# Side-chain recognition in a minibinder for CdiI

The target is CdiI from Brevibacillus, the immunity protein for a ribonuclease toxin. Its binding site spans strands and neighboring loops and helices, offering aromatic rings, acidic side chains and exposed backbone groups.

Target sequence: MRNFEEYAQMFPNKEGNFSTVIEYFFLLSDHDFMEALESMAEGYGFSANYRGFNFPDSYHPEEDGYFEEGVEFFITYGPGGETNQTIIDNHSYVMYLEIACNDFLTRHSQFDDEVKRYLAQIRDNLNLYK

Starting minibinder, 82 residues: AFREVWRFLQSMEEAGVRDYEYVDKSLRQAVLRPIGKDDEERRDQRYVFIQAIRAFLERGEYPTREEARDAFREAFGDELLN

Backbone model:
Amino acid sequence: MRNFEEYAQMFPNKEGNFSTVIEYFFLLSDHDFMEALESMAEGYGFSANYRGFNFPDSYHPEEDGYFEEGVEFFITYGPGGETNQTIIDNHSYVMYLEIACNDFLTRHSQFDDEVKRYLAQIRDNLNLYK
Amino acid sequence: AFREVWRFLQSMEEAGVRDYEYVDKSLRQAVLRPIGKDDEERRDQRYVFIQAIRAFLERGEYPTREEARDAFREAFGDELLN
């Protein structure tokens, strides 16, 4: 059984807005993981269990919440809870996502090929070629 | 498309969700998939609809089905109501 402190140690920076992103991936259930990853690869936001993410095309340029680049992650603590949100740049997003995927694969190695395919699609969509 | 969006709103109300920001952020996803993101006109229409629903939520209310349908029709027209 993992706890947040052990999980967070896998990531290079756990301060500020990155704490929210790490917490998002920590709370993302194994049940929802592949659906969330597929949504990322398709370029659509996803929400489950009062947590989720959005991309810039979910917003109109005239909105206060609009952002030009990056990924918005949000967490709430139940139906009456307040939402915490943060936006990280695309490079950080892919780096943190890859770490979360590697952790998921330690428990679900049967998804190795599919996860790698989605990650490649995400990198291609964001022009992060290697 | 309206049926999917209404199902989302209904599910949030039934769950007792009162965090307006969570509903707003999740509604964008529920609208974006069935309507699409392929041009500026659709982006403008989604914005009009989302703002209409947000107005209800900011008053501490959820729209009725009829109110949500009216807002949807005003934003997207009759063709997307099925």

The binder meets this surface with helix 2, its flanking loops and part of helix 3. Every structure and binding outcome here is a prediction from a modeled interface, not a measurement.

## 1. Aspartate 19 to asparagine

If binder aspartate 19 becomes asparagine, the predicted verdict is a large improvement in binding. In the loop before helix 2, aspartate lies against target Gly81 and Glu82 and hydrogen-bonds to Thr83. Asparagine instead rests on target Thr76 and Pro79 and bonds to the backbone of Pro79 and Gly81. Removing a negative charge beside Glu82 plausibly relieves repulsion. The substitution is carried forward.

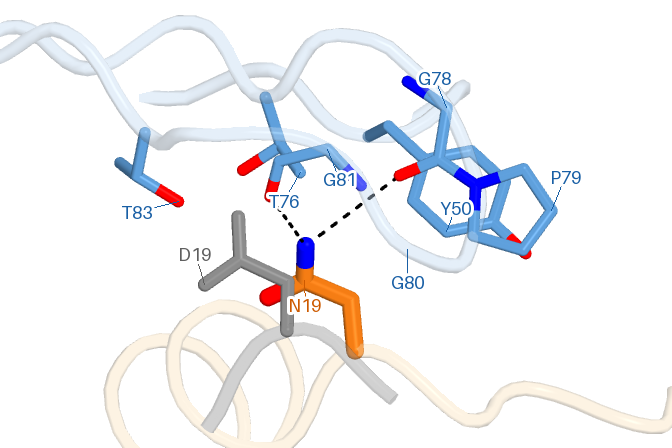
Aspartate 19 (gray) to asparagine (orange), with target residues including Thr76, Pro79, Gly81 and Thr83 in blue. These views use one predicted model apiece and draw its polar contacts as dashes; the text counts only contacts that most of the models share.

## 2. Arginine 28 to leucine, aspartate 44 to glutamate

With arginine 28 changed to leucine and aspartate 44 to glutamate, the binder is predicted to rank far below the best design so far. Arg28, on helix 2, ordinarily pairs with target Glu63, lies against Tyr59 and bonds to the Ser58 backbone. Binder Asp44, on helix 3, bonds to target His60. The variant has no reliable bound structure, and the two effects cannot be separated.

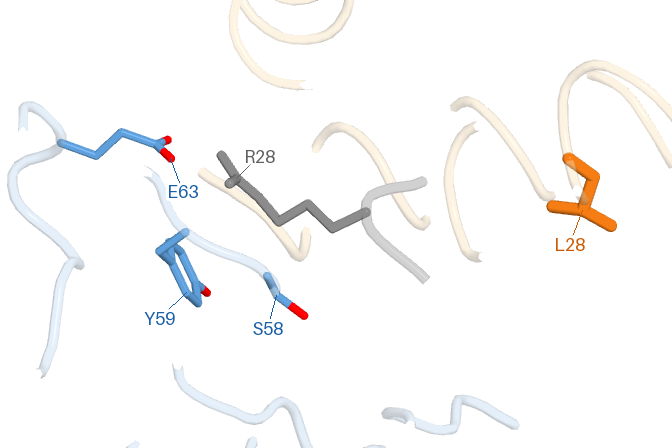
Arginine 28 to leucine, overlaid on the earlier pose beside target Ser58, Tyr59 and Glu63.

## 3. Leucine 32 to methionine, lysine 37 to arginine

Changing leucine 32 to methionine and lysine 37 to arginine seems, as modeled, to leave binding about as strong. Methionine, on helix 2, still covers target Tyr44 and Asp57 and also reaches Ser58. Arginine, in the following loop, preserves the salt bridge to target Asp57 and the bond to the Gly43 backbone. These conservative substitutions are not kept.

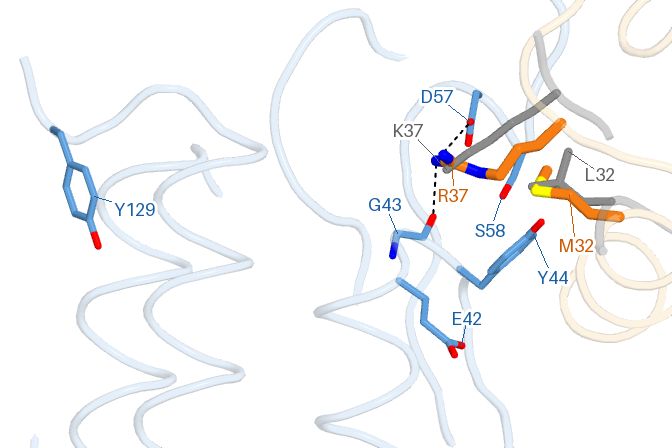
Leucine 32 to methionine and lysine 37 to arginine, near target Gly43, Tyr44 and Asp57.

## 4. Lysine 37 to leucine, tyrosine 47 to serine

On this prediction, changing lysine 37 to leucine and tyrosine 47 to serine would make binding much weaker. Leucine still touches target Tyr44 but cannot pair with Asp57 or bond to Gly43 as lysine does. On helix 3, the small serine keeps contact with target His60 but loses Glu63. Either change may be responsible.

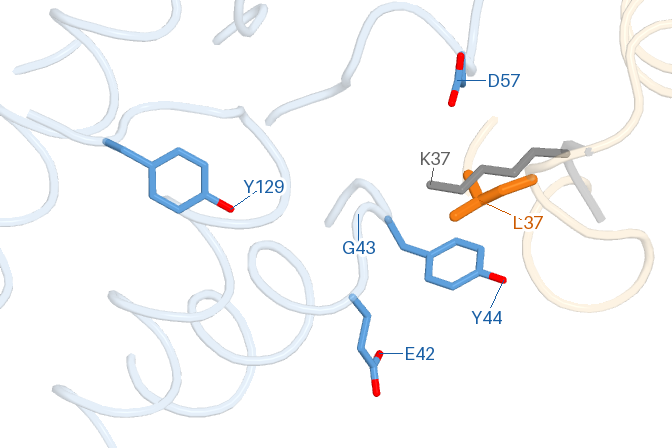
Lysine 37 to leucine, near target Gly43, Tyr44 and Asp57.

## 5. Lysine 25 to methionine

The bottom line on lysine 25 to methionine is much poorer predicted binding. This helix 2 residue retains its packing against target Phe74 and its backbone bond to Asn54. Without the amino group, however, it loses the salt bridge to target Glu72 and hydrogen bonds to Tyr59 and Gln85. Hydrophobic contact alone appears insufficient.

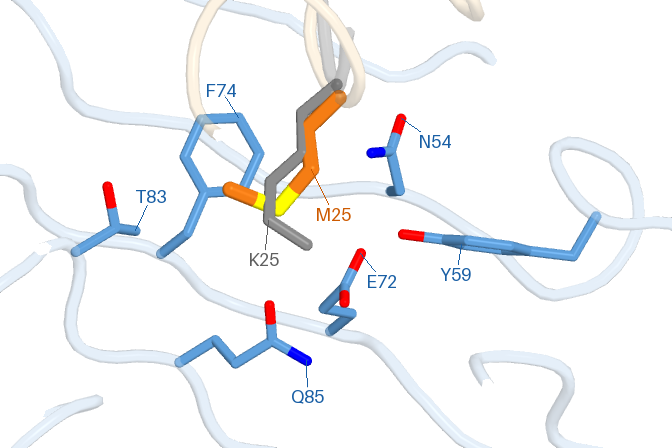
Lysine 25 to methionine, near target Tyr59, Glu72, Phe74 and Gln85.

## 6. Tyrosine 22 to aspartate, tyrosine 47 to arginine

Here is what changing tyrosine 22 to aspartate and tyrosine 47 to arginine does: it sharply lowers computed affinity. Tyr22, on helix 2, normally nestles among target Ser47, Tyr50, Phe74 and Thr76 and bonds to the Tyr50 backbone. A short carboxylate probably suits this aromatic patch poorly, but no dependable complex emerges, and replacing the binder's ring beside target His60 may also matter.

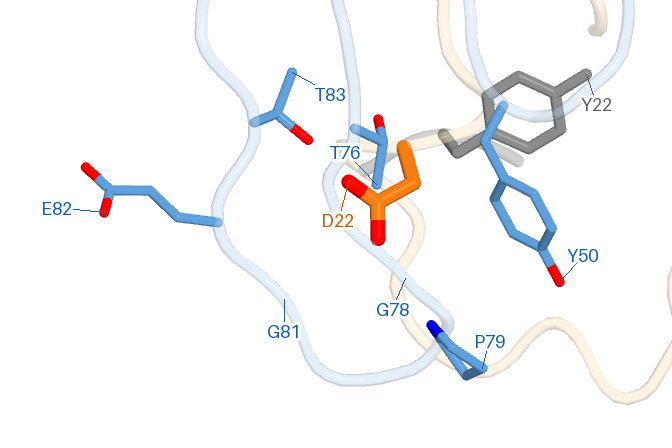
Tyrosine 22 to aspartate, overlaid on the earlier pose beside target Tyr50, Thr76 and Pro79.

## 7. Tyrosine 22 to arginine, lysine 25 to leucine

If tyrosine 22 becomes arginine and lysine 25 becomes leucine, the expected result is severely impaired binding. Helix 2 gives up both the ring against target Tyr50 and the charge facing Glu72. These losses offer a reasonable explanation, although the variant's placement is too uncertain to assign new contacts.

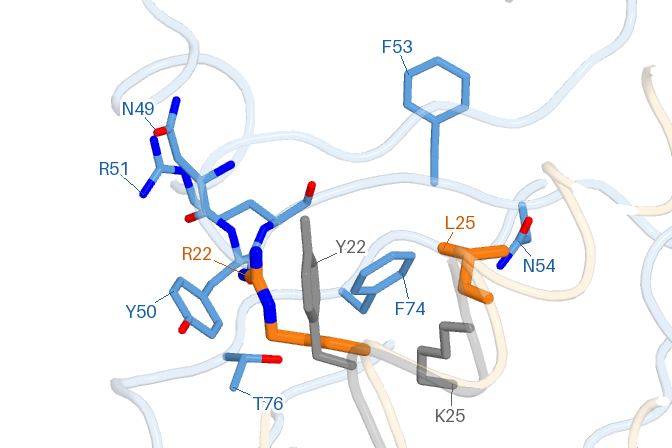
Tyrosine 22 to arginine and lysine 25 to leucine, overlaid on the earlier pose beside target Tyr50, Asn54 and Phe74.

## 8. Lysine 25 to proline, arginine 28 to lysine

With lysine 25 changed to proline and arginine 28 to lysine, predicted binding falls far below that of the best design so far. No trustworthy bound arrangement is found. Proline removes the partner of target Glu72 and may distort helix 2, so this variant cannot show whether lysine would serve opposite target Glu63.

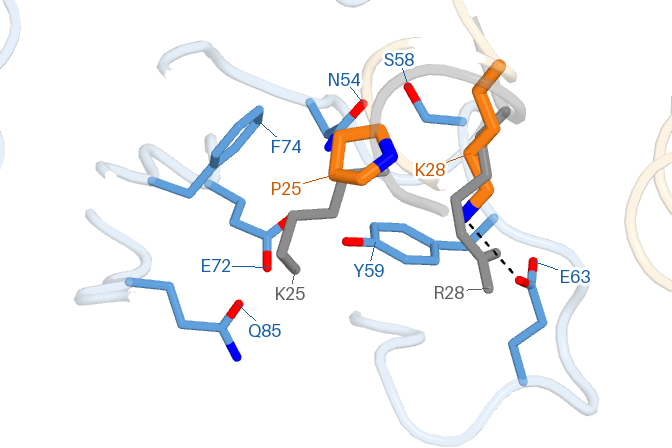
Lysine 25 to proline and arginine 28 to lysine, with target Tyr59, Glu63 and Glu72.

## 9. Arginine 28 to valine

The arginine 28 to valine variant appears, by computation, to bind far less strongly. Valine is short, uncharged and a poor helix former, and it cannot reproduce the salt bridge to target Glu63. Its contacts remain unresolved, but this single substitution points to Arg28 as important in its own right.

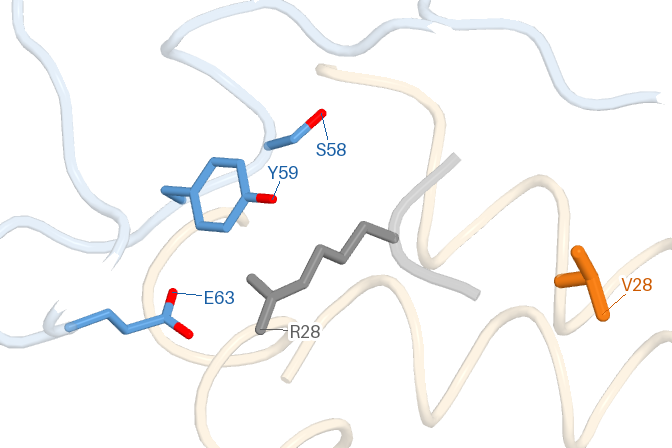
Arginine 28 to valine, overlaid on the earlier pose beside target Ser58, Tyr59 and Glu63.

## 10. Leucine 32 to tyrosine, arginine 43 to tyrosine

On this prediction, changing both leucine 32 and arginine 43 to tyrosine would greatly weaken binding. Tyr32 keeps leucine's contacts and adds a bond to the target's Ser58 backbone. Binder Tyr43, on helix 3, stays against target His60 and Pro61 while reaching Asp57 and Tyr59. Binder Arg46 loses its bond to the target's Asp57 backbone, but the otherwise richer contacts do not explain so large a decline.

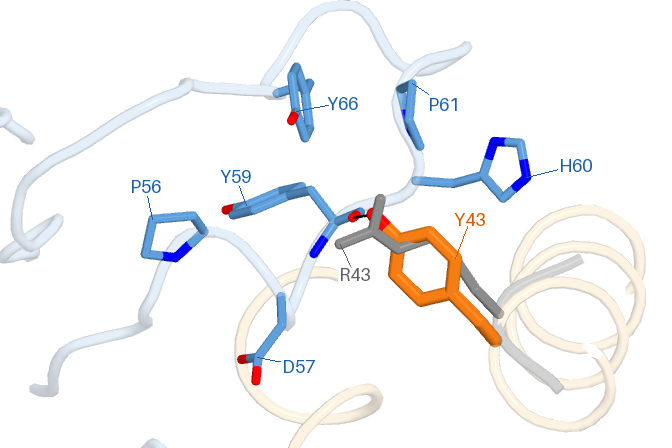
Arginine 43 to tyrosine, near target Asp57, Tyr59, His60 and Pro61.

## 11. Arginine 33 to valine

The upshot of arginine 33 to valine is much poorer modeled binding. Valine maintains this helix 2 position's contact with target Tyr44 but forfeits the Glu42 salt bridge and Ser39 hydrogen bond. Binder Lys37 also trades its pairing with target Asp57 for a bond to the Glu42 backbone, suggesting a wider disturbance of charge pairing.

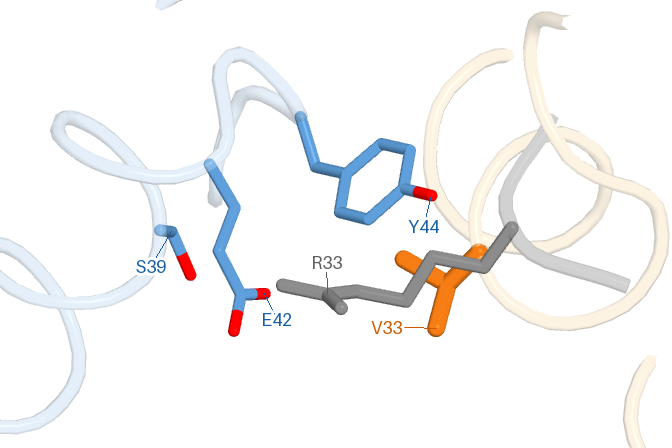
Arginine 33 to valine, near target Ser39, Glu42 and Tyr44.

## 12. Glutamine 29 to histidine, arginine 43 to leucine

Changing glutamine 29 to histidine and arginine 43 to leucine lowers predicted affinity steeply. From helix 2, glutamine hydrogen-bonds to target Phe46, Ser47, Phe53 and Asn54, largely through their backbone. The more rigid histidine bonds only to the target backbone at Gly45 and Phe46. Leucine loses target Pro61, so either substitution may contribute, and a new salt bridge from binder Arg54 to target Glu63 does not compensate.

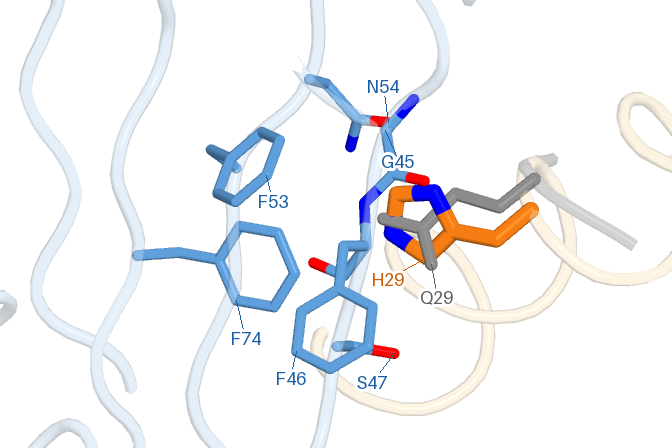
Glutamine 29 to histidine, near target Gly45, Phe46, Ser47 and Asn54.

## 13. Arginine 28 to serine

If arginine 28 becomes serine, the computed verdict is a large impairment of binding. Serine only grazes target Ser58, Tyr59 and Glu63. Binder Lys25 and Arg46 also lose their bonds to target Tyr59 and Asp57, respectively. A polar group without arginine's reach and charge seems inadequate.

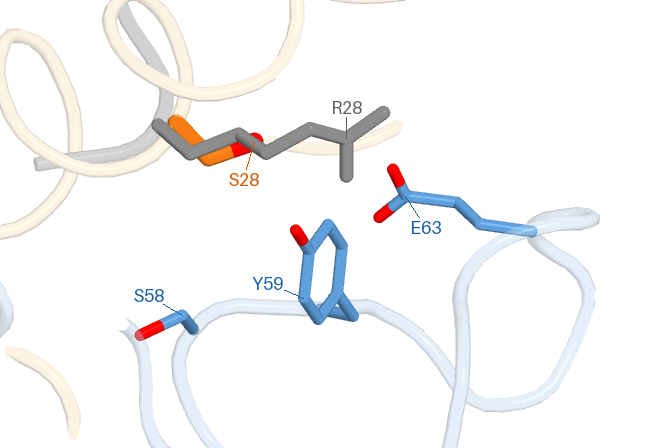
Arginine 28 to serine, near target Ser58, Tyr59 and Glu63.

## 14. Valine 48 to arginine, leucine 57 to phenylalanine

With valine 48 changed to arginine and leucine 57 to phenylalanine, the binder is predicted to rank above the best design so far. Neither helix 3 position touches the target consistently, before or after. Elsewhere, binder Arg54 gains a salt bridge to target Glu63, while binder Arg43 leaves target Pro61. The benefit may be indirect, through helix packing or overall charge, and cannot be assigned to either substitution. Both are carried forward.

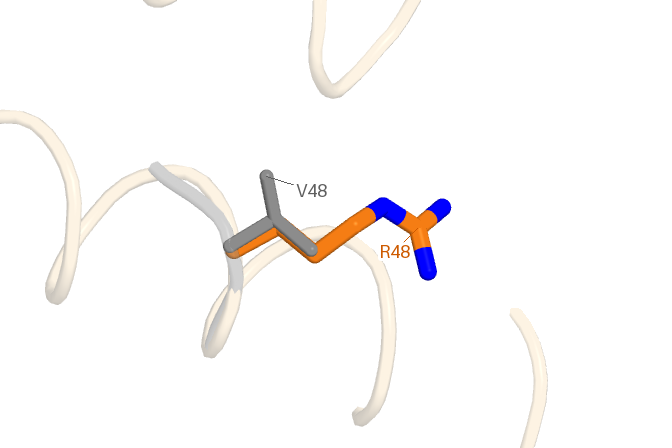
Valine 48 to arginine, with no target residue near enough to draw.

## 15. Arginine 18 to glutamate

The arginine 18 to glutamate variant seems, in the model, to bind less strongly than the newly updated design. Either loop residue merely brushes target Pro79, although binder Arg28 loses its packing against target Ser58. Local contacts explain little; reversing a charge near an acidic target may be unfavorable.

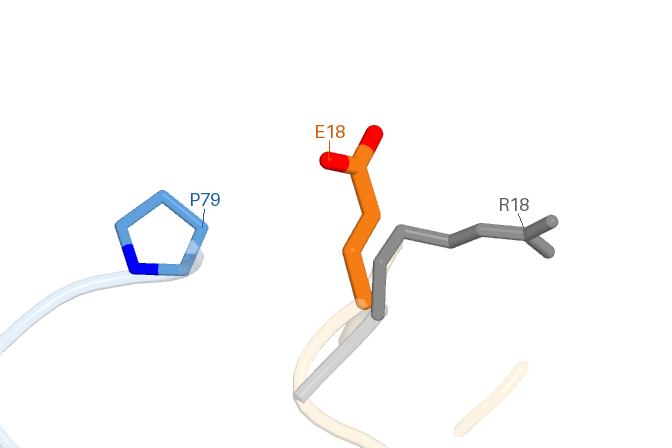
Arginine 18 to glutamate, near target Pro79.

## 16. Lysine 25 to arginine

On this prediction, lysine 25 to arginine would make little difference to binding. Arginine keeps the salt bridge to target Glu72 and the contact with Phe74, while dropping the bonds to Tyr59 and Gln85. Methionine loses those bonds too, along with the bridge, so the comparison suggests that positive charge matters most. Lysine is retained.

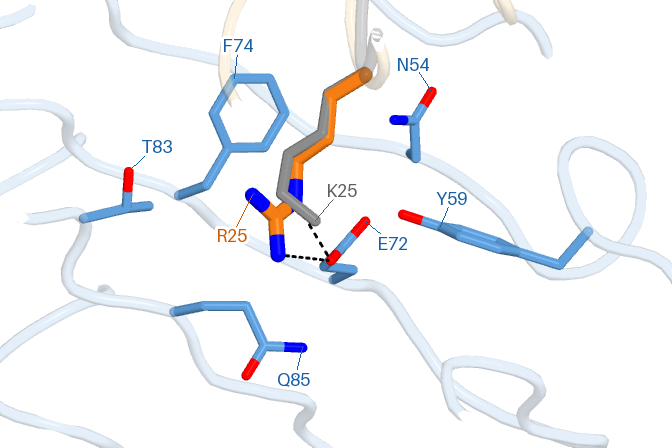
Lysine 25 to arginine, near target Tyr59, Glu72, Phe74 and Gln85.

## 17. Serine 26 to leucine

For serine 26 to leucine, the bottom line is far poorer predicted binding. Serine's small hydroxyl reaches from helix 2 to hydrogen-bond with target Ser47. Leucine cannot make that bond and may crowd the surface, though without a credible bound structure the clash remains an inference.

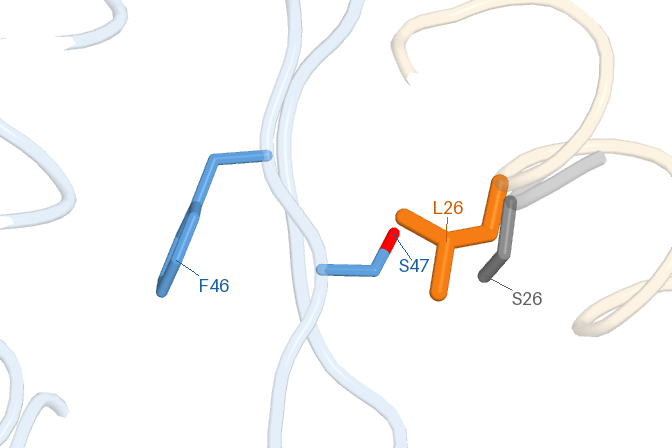
Serine 26 to leucine, overlaid on the earlier pose beside target Phe46 and Ser47.

## 18. Leucine 32 to asparagine, arginine 69 to glutamate

Changing leucine 32 to asparagine and arginine 69 to glutamate lowers the expected affinity. Asparagine keeps contact with target Tyr44 but loses Asp57, and binder Arg43 parts from target His60, despite gains in the loop before helix 2. Binder position 69, on helix 4, has no persistent target contact in either form. Reduced hydrophobic packing, added negative charge or both could account for the decline.

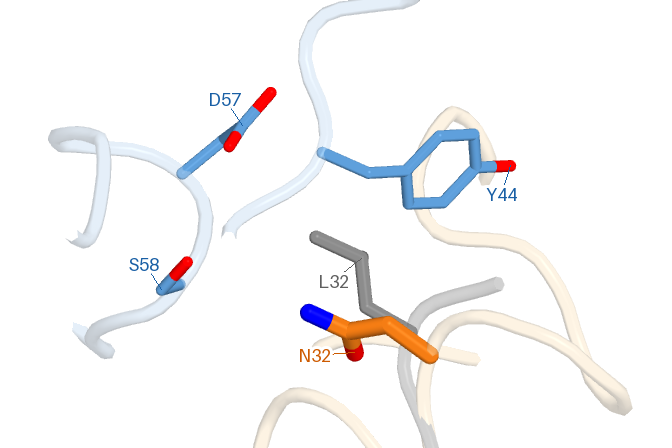
Leucine 32 to asparagine, near target Tyr44, Asp57 and Ser58.

## What the target wants from a binder

The best design overall is variant 14, combining aspartate 19 to asparagine, valine 48 to arginine and leucine 57 to phenylalanine. Its interface is modeled with confidence, and its predicted binding is far better than the starting design's.

Final sequence: AFREVWRFLQSMEEAGVRNYEYVDKSLRQAVLRPIGKDDEERRDQRYRFIQAIRAFFERGEYPTREEARDAFREAFGDELLN

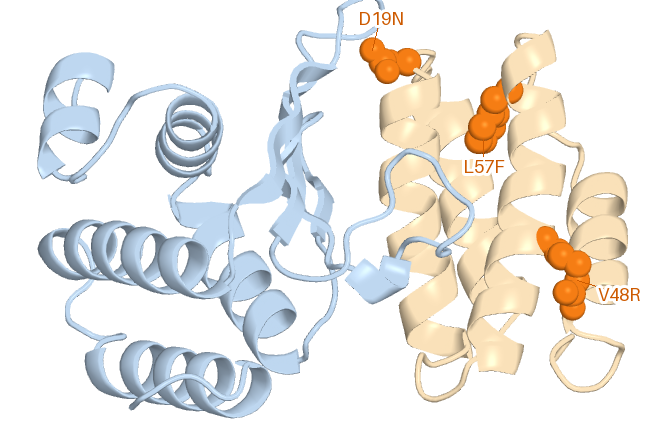
The final complex, with the target pale blue, the binder pale orange and side chains that differ from the start as orange spheres.

The predictions favor a helix 2 that answers the target's acids with long, positive side chains: lysine or arginine at 25 for target Glu72, Arg28 for target Glu63 and Arg33 for target Glu42. They also favor a small hydroxyl at binder position 26 and a neutral amide at 19.

Paired substitutions give less certain support to an aromatic ring at binder position 22, glutamine at 29, leucine or methionine at 32, a positive charge at 37 and tyrosine at 47. Binder Arg48 and Phe57 are favored as a pair, without steady target contact. The predictions disfavor removing the positive charges at 25, 28 or 33, adding bulk at 26, and placing an acid at 18 or 19.